Biochemist: How does this 94-residue minibinder sit on its target, the mRNA interferase HigB from Acidithiobacillus?

Target: MRVIAVSMLRDFWKLHPSAELPLRAWYGEVVNATWTQPADIKAQYPSAGVLKNRRVVFNIKGNDYRLIVAVSYKLQIIYVKFAGTHKDYDAVDADTVDIS

Starting binder: DKELIKELHDFILDSNLSQVEELFDYLLSVARSETVTKKQVKHLKKVHKAAKIVLKYFKKNPGEVSKEIRDALEKFIKELKKALKKAEKVAAHN

This is the structural model for those sequences.
Amino acid sequence: MRVIAVSMLRDFWKLHPSAELPLRAWYGEVVNATWTQPADIKAQYPSAGVLKNRRVVFNIKGNDYRLIVAVSYKLQIIYVKFAGTHKDYDAVDADTVDIS
Amino acid sequence: DKELIKELHDFILDSNLSQVEELFDYLLSVARSETVTKKQVKHLKKVHKAAKIVLKYFKKNPGEVSKEIRDALEKFIKELKKALKKAEKVAAHN
């Protein structure tokens, strides 16, 4: 699948260097993935949360970081919506955290 | 394809102009690739049809997205149509 935008991941690990290797590993797995439904994501990432509006939350480096994406299964695209610490995640609405 | 139309509609509704343009630039880059396949061309033709339906919806409902987003979608539809004509020839050799 294609990740849009990879720059959001790079900007995040510049601020949180310990996220770089886990996020690069996640990115490598996603670009080789062909998920067609939420169950495919849960099979590969059992701790991932399936949210509303085709959103998914991933745990990165155990419980240290949260990555929220929106998924287009038909387009095979992953849209990065949020990257943050566990504390940052607790302060947002994961279903609506937005770029507007 | 009803799911594709819904996914494209929902993405544009949930996105700013920069994110919408990044998606469109990516899809155009696939269509313009020297390695574009017949399967990809067939899929991008479905995307082109879905995008026209979504634009028609946003023209009927102008308050839901900005004029800039509607203009970006209209430009994408036009550019993708042009790219797909060339991509059919490229895909015949891949």

Structural biologist: Every structure and outcome here is computed, not measured. On binder helix 1, Glu7 hydrogen-bonds to target Ser72 and the backbone of Tyr73 and Lys74. Binder Asp10 forms a salt bridge with target Arg54, and binder Asp14 with target Arg55 and Lys81. On helix 2, Tyr26 lies against target Arg2 and Ile77, and binder Gln19 against target Ile99.

Biochemist: Should I expect the binder substitutions E7A and Q19N to change binding?

Structural biologist: Yes, much for the worse, as predicted. No reliable pose emerges. Alanine cannot make Glu7's hydrogen bonds, and asparagine shortens Gln19's reach; either could matter.

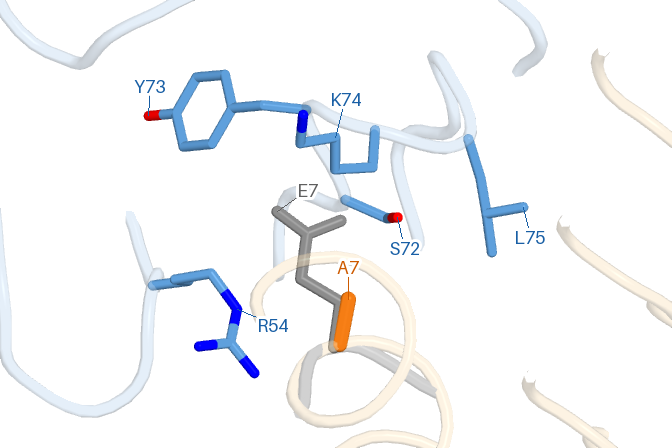
E7A overlaid on the earlier pose, old side chain gray and new orange, with target Ser72, Tyr73 and Lys74 in blue. Here and below, any dashes link polar atoms that lie close in one sampled model; the text follows the consensus of the predictions, so the two can differ.

Biochemist: Would H43Y with H93N hurt the binder's grip?

Structural biologist: Yes, predicted binding weakens. On helix 3, Tyr43 keeps histidine's hydrogen bond to the target's Lys74 backbone and adds packing against Leu75. Binder position 93 makes no lasting contact either way, so the contacts don't explain the loss.

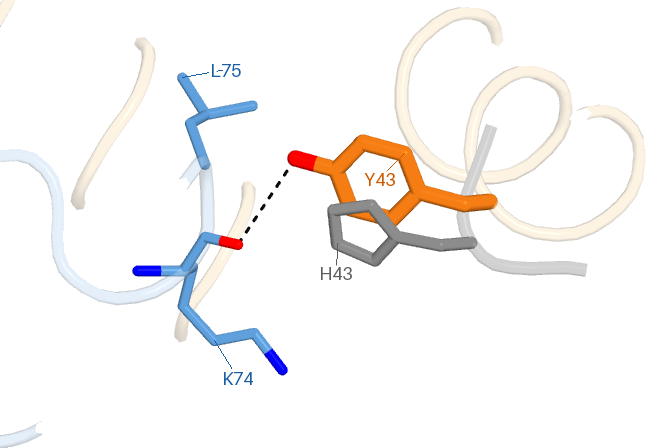
H43Y beside target Lys74 and Leu75.

Biochemist: Could E7Q with F11Y boost binding?

Structural biologist: No, predicted binding falls sharply, and the placement becomes uncertain. Neutral glutamine may accept backbone hydrogen bonds less well than glutamate, while tyrosine adds a hydroxyl where binder Phe11 meets target Tyr79.

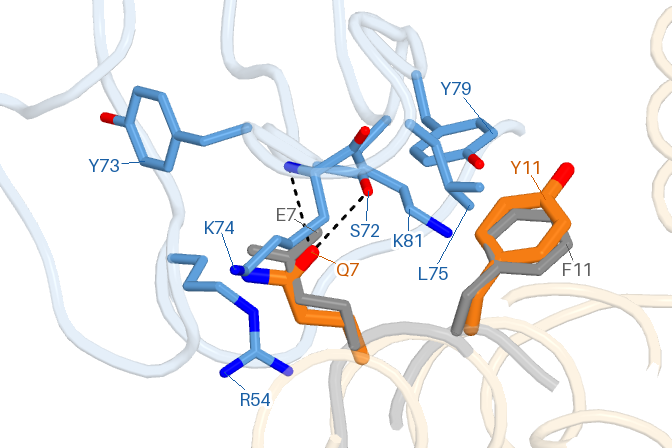
E7Q and F11Y with target Ser72, Lys74 and Tyr79.

Biochemist: So if I introduce D10I and Y26I, does binding go down?

Structural biologist: Yes, steeply in the prediction, with no dependable pose. Ile10 cannot form the salt bridge to target Arg54, and binder Ile26 lacks the ring that covers target Arg2 and Ile77.

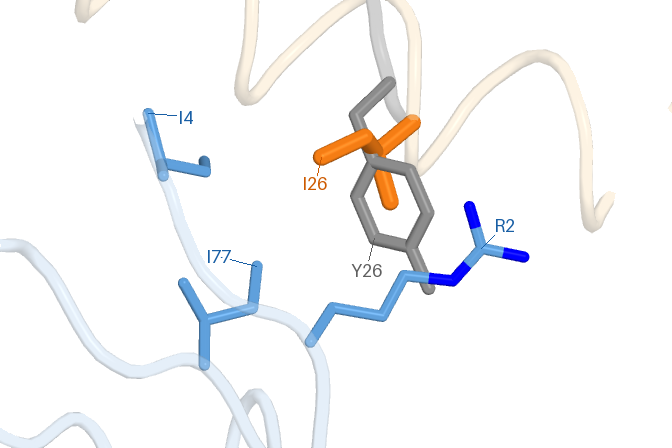
Y26I near target Arg2, Ile4 and Ile77.

Biochemist: What do L4D and Y26W do to affinity?

Structural biologist: They lower predicted affinity and leave the docking unclear. Aspartate puts a charge where binder Leu4 packs against target Lys74 and Leu75, and tryptophan may be too bulky for Tyr26's place.

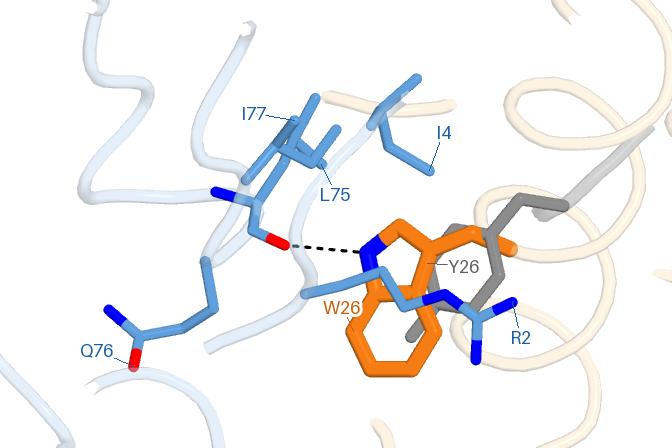
Y26W beside target Arg2, Ile4 and Ile77.

Biochemist: Should E3Y with Q19F leave binding intact?

Structural biologist: No, modelled binding is far worse, without a trustworthy pose. Aromatic rings may fit poorly where Glu3 meets target Lys74 or binder Gln19 meets target Ile99.

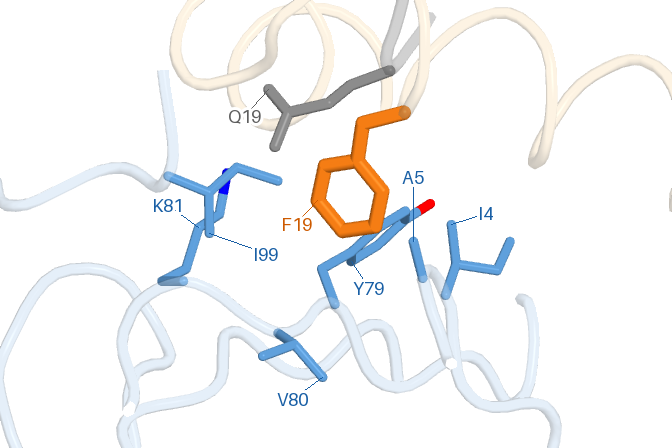
Q19F among target Ile4, Tyr79, Lys81 and Ile99.

Biochemist: Would the mutant with L4F and E7L weaken the grip?

Structural biologist: Yes, severely, according to the prediction, which settles on no pose. Leucine cannot replace Glu7's hydrogen bonds, and phenylalanine might crowd target Lys74 and Leu75.

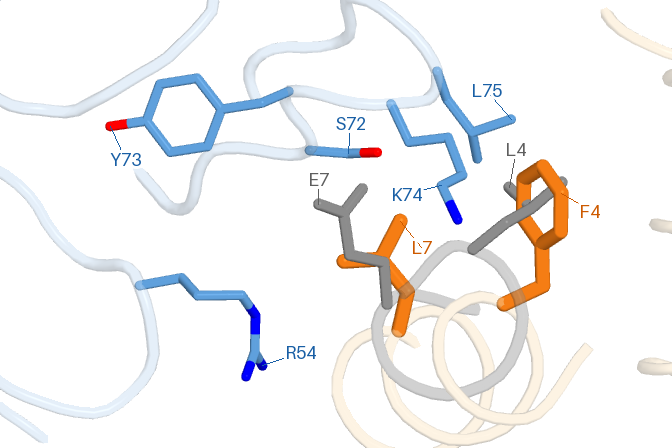
E7L and L4F beside target Ser72, Lys74 and Leu75.

Biochemist: Could D10K with H43E strengthen binding?

Structural biologist: No, expect a large loss, with no clear placement. Lys10 would face target Arg54 with a like charge, probably turning attraction into repulsion. Glutamate may also forfeit binder His43's bond to the target backbone.

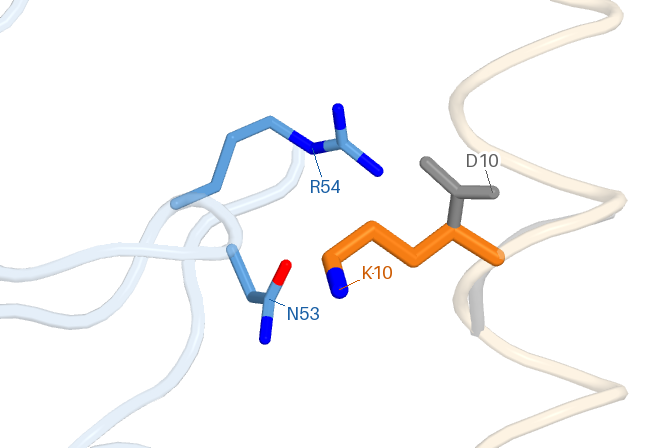
D10K overlaid on the earlier pose, near target Asn53 and Arg54.

Biochemist: If I introduce D14N and N16Q, does binding drop?

Structural biologist: Yes, predicted binding drops, and the pose is doubtful. Neutralizing Asp14 would remove its salt bridges to target Arg55 and Lys81, though lengthening binder Asn16, in the loop near target Ile99, could contribute.

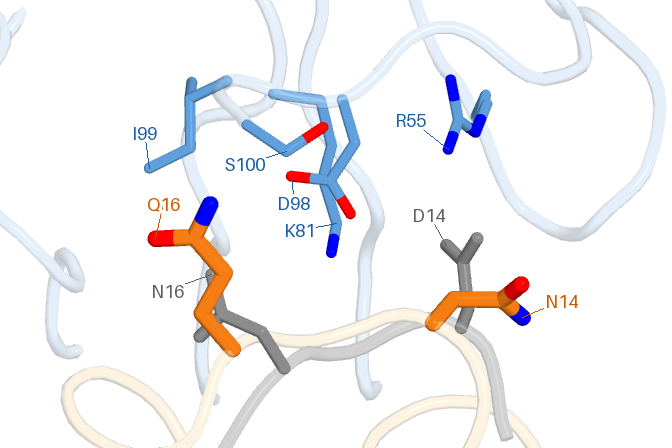
D14N and N16Q with target Arg55, Lys81 and Ile99.

Biochemist: What do E3Q and L23V do to affinity?

Structural biologist: They raise predicted affinity, making this mutant the current lead. Gln3 keeps glutamate's packing against target Lys74. On binder helix 2, Leu23 only grazes the target, whereas Val23 rests against its Tyr79. Binder Leu27 gains contact with target Leu75, while binder Glu22 loses target Ala5. The smaller valine may let the helix seat better, but neither substitution is tested alone.

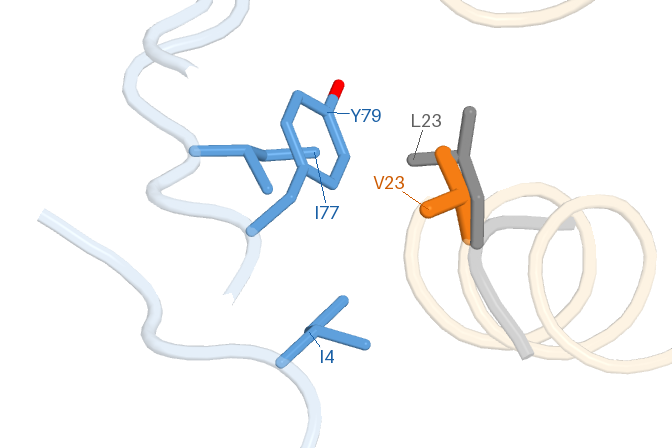
L23V facing target Ile4, Ile77 and Tyr79.

Biochemist: Should I expect N16S with A92P to change binding?

Structural biologist: Yes, for the better in the prediction, so both join the current lead. Ser16, like the asparagine, only brushes the target's C-terminal end here, and position 92 on helix 4 has no stable contact. However, binder Gln19 trades a hydrogen bond to target Asp98 for bonds to target Lys81 and the Ile4 backbone, plus packing against Tyr79. That rearrangement may explain the gain.

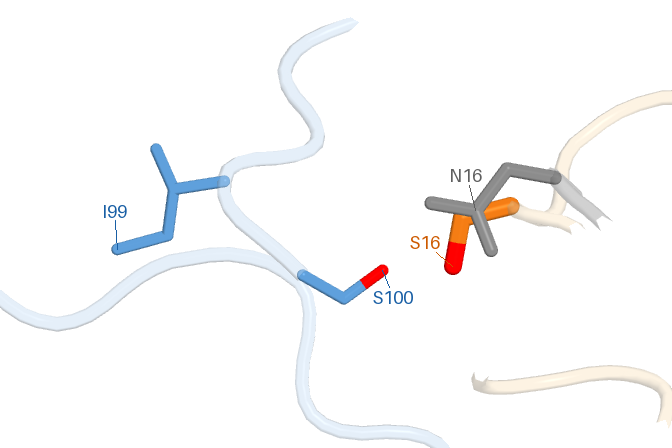
N16S near target Ile99 and Ser100.

Biochemist: Would D25Q with K86E hurt the grip?

Structural biologist: No, predicted binding improves, and the current lead takes both. Neither position, on helices 2 and 4 respectively, steadily touches the target before or after, so the contacts offer no explanation.

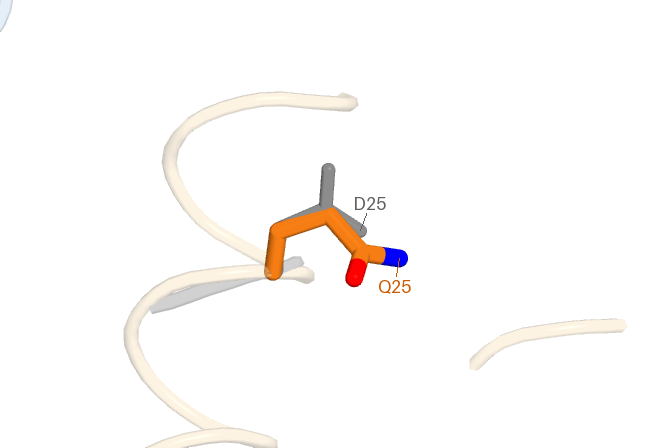
D25Q, with no target residue close enough to draw.

Biochemist: Could Q19A with A72F boost binding?

Structural biologist: No, computed binding declines. Gln19 now bonds to target Lys81 and the backbone of Ile4 and Val80, and leans on Tyr79; alanine loses all of that. Binder Ser16 also loses a hydrogen bond that the current lead makes to target Ser100. Binder position 72 stays off the interface, so Q19A is the likelier cause.

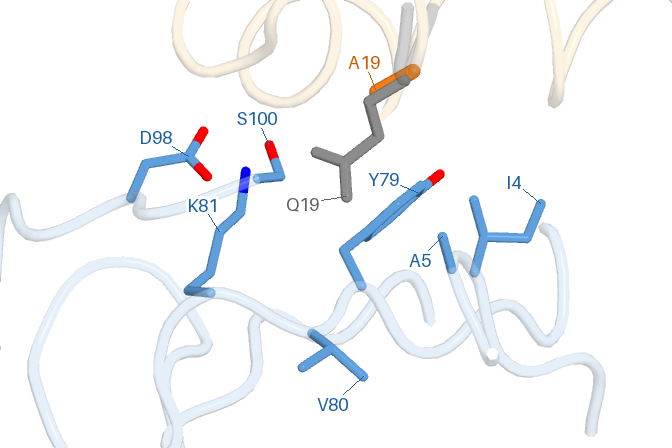
Q19A among target Ile4, Tyr79, Val80 and Lys81.

Biochemist: So with D1L and E7M, does binding go down?

Structural biologist: Yes, predicted binding plunges, leaving no credible pose. Leucine cannot keep Asp1's salt bridge to target Lys74, and methionine offers glutamate's length without its carboxylate.

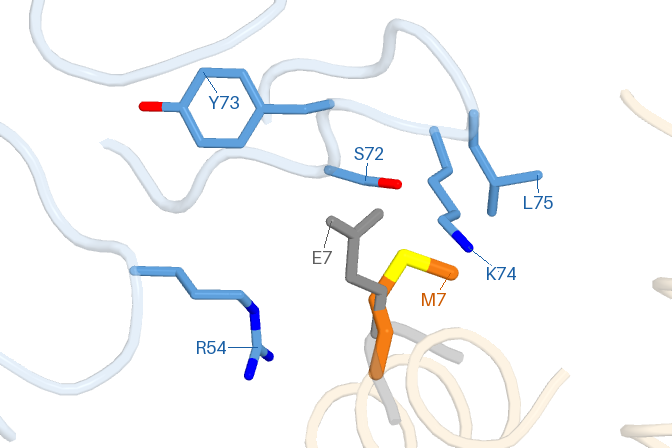
E7M beside target Ser72, Tyr73 and Lys74.

Biochemist: What do E7R and V23I do to affinity?

Structural biologist: They greatly lower predicted affinity, and the placement is unresolved. Arginine would bring positive charge near target Arg54 and Lys74, while isoleucine adds bulk where binder Val23 meets target Ile4 and Tyr79.

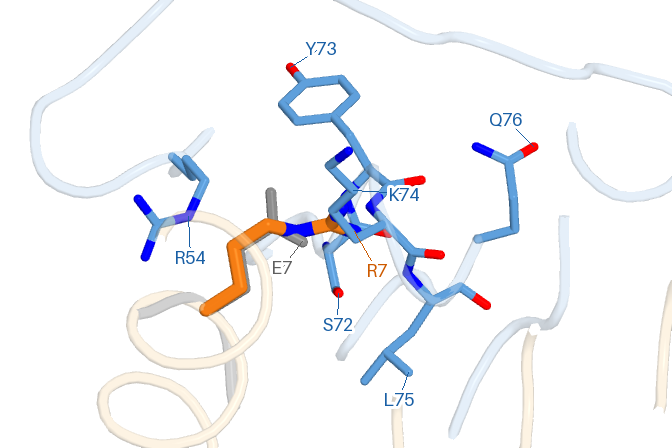
E7R overlaid on the earlier pose, near target Arg54, Ser72 and Lys74.

Biochemist: Should E7K with Q19M leave binding intact?

Structural biologist: No, expect it to be far worse, with no reliable docking. Lysine reverses Glu7's charge and methionine lacks Gln19's amide, so both hydrogen-bond networks are probably disrupted.

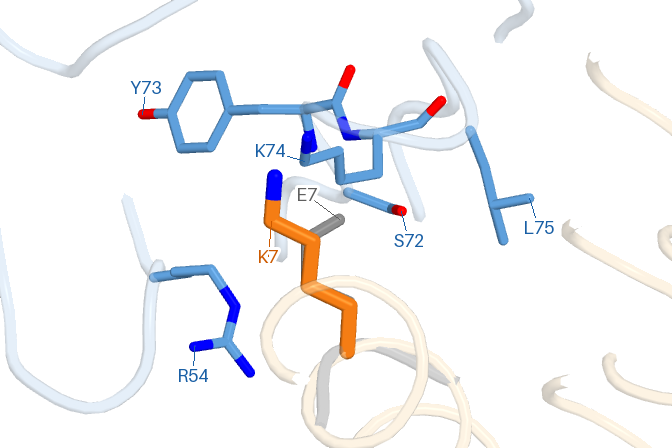
E7K overlaid on the earlier pose, near target Arg54, Ser72 and Lys74.

Biochemist: Would Q3E with E7Q hurt the grip?

Structural biologist: Yes, modelled binding weakens greatly, and the pose becomes uncertain. Glu3 already sits against target Lys74 in the starting design, so losing the charge on binder Glu7 is the stronger suspect.

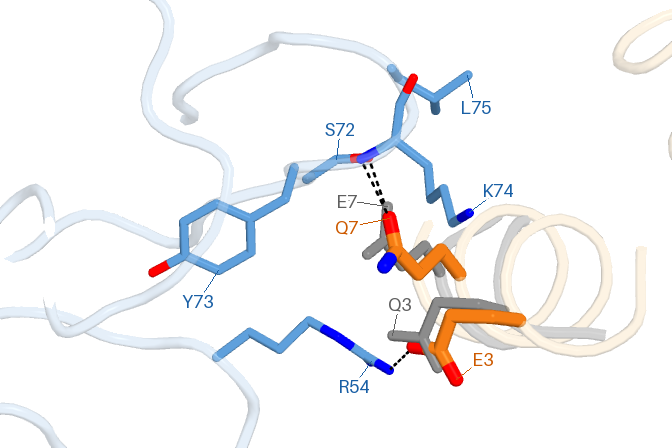
E7Q and Q3E with target Arg54, Ser72 and Lys74.

Biochemist: Which design comes out best overall?

Structural biologist: The one carrying E3Q, N16S, L23V, D25Q, K86E and A92P. It is predicted to bind far better than the start, with a confidently modelled interface.

Final binder: DKQLIKELHDFILDSSLSQVEEVFQYLLSVARSETVTKKQVKHLKKVHKAAKIVLKYFKKNPGEVSKEIRDALEKFIKELKKALKEAEKVAPHN

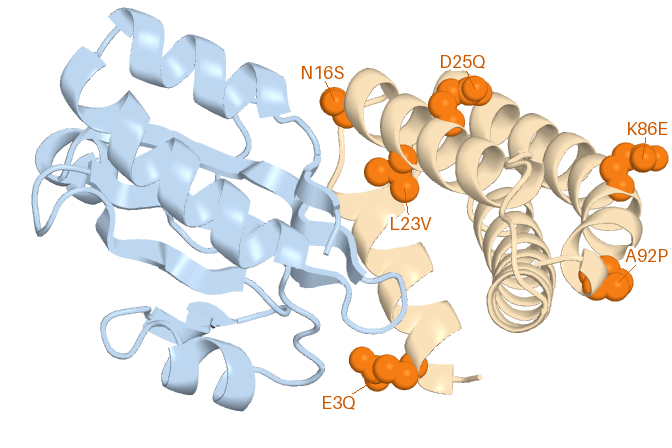
The final complex, target pale blue and binder pale orange, with side chains that differ from the start as orange spheres.

Biochemist: What does this target want from a binder?

Structural biologist: The predictions favor an acidic face on helix 1: Glu7 bonding to the target's Ser72 to Lys74 stretch, and binder Asp10 and Asp14 pairing with target Arg54, Arg55 and Lys81. They favor glutamine at binder position 19 to reach the target backbone. Packing comes from binder Leu4, Phe11, a compact Val23 and Tyr26, across target Ile4, Leu75, Ile77 and Tyr79.

Above all, avoid replacing Glu7: every mutant lacking it fares far worse in the predictions, even with glutamine. Mutants that remove the acids at binder positions 10 or 14, replace Gln19 or Tyr26, or alter Leu4 or His43 also lose ground. Since the substitutions all come in pairs, each single-position preference remains an inference.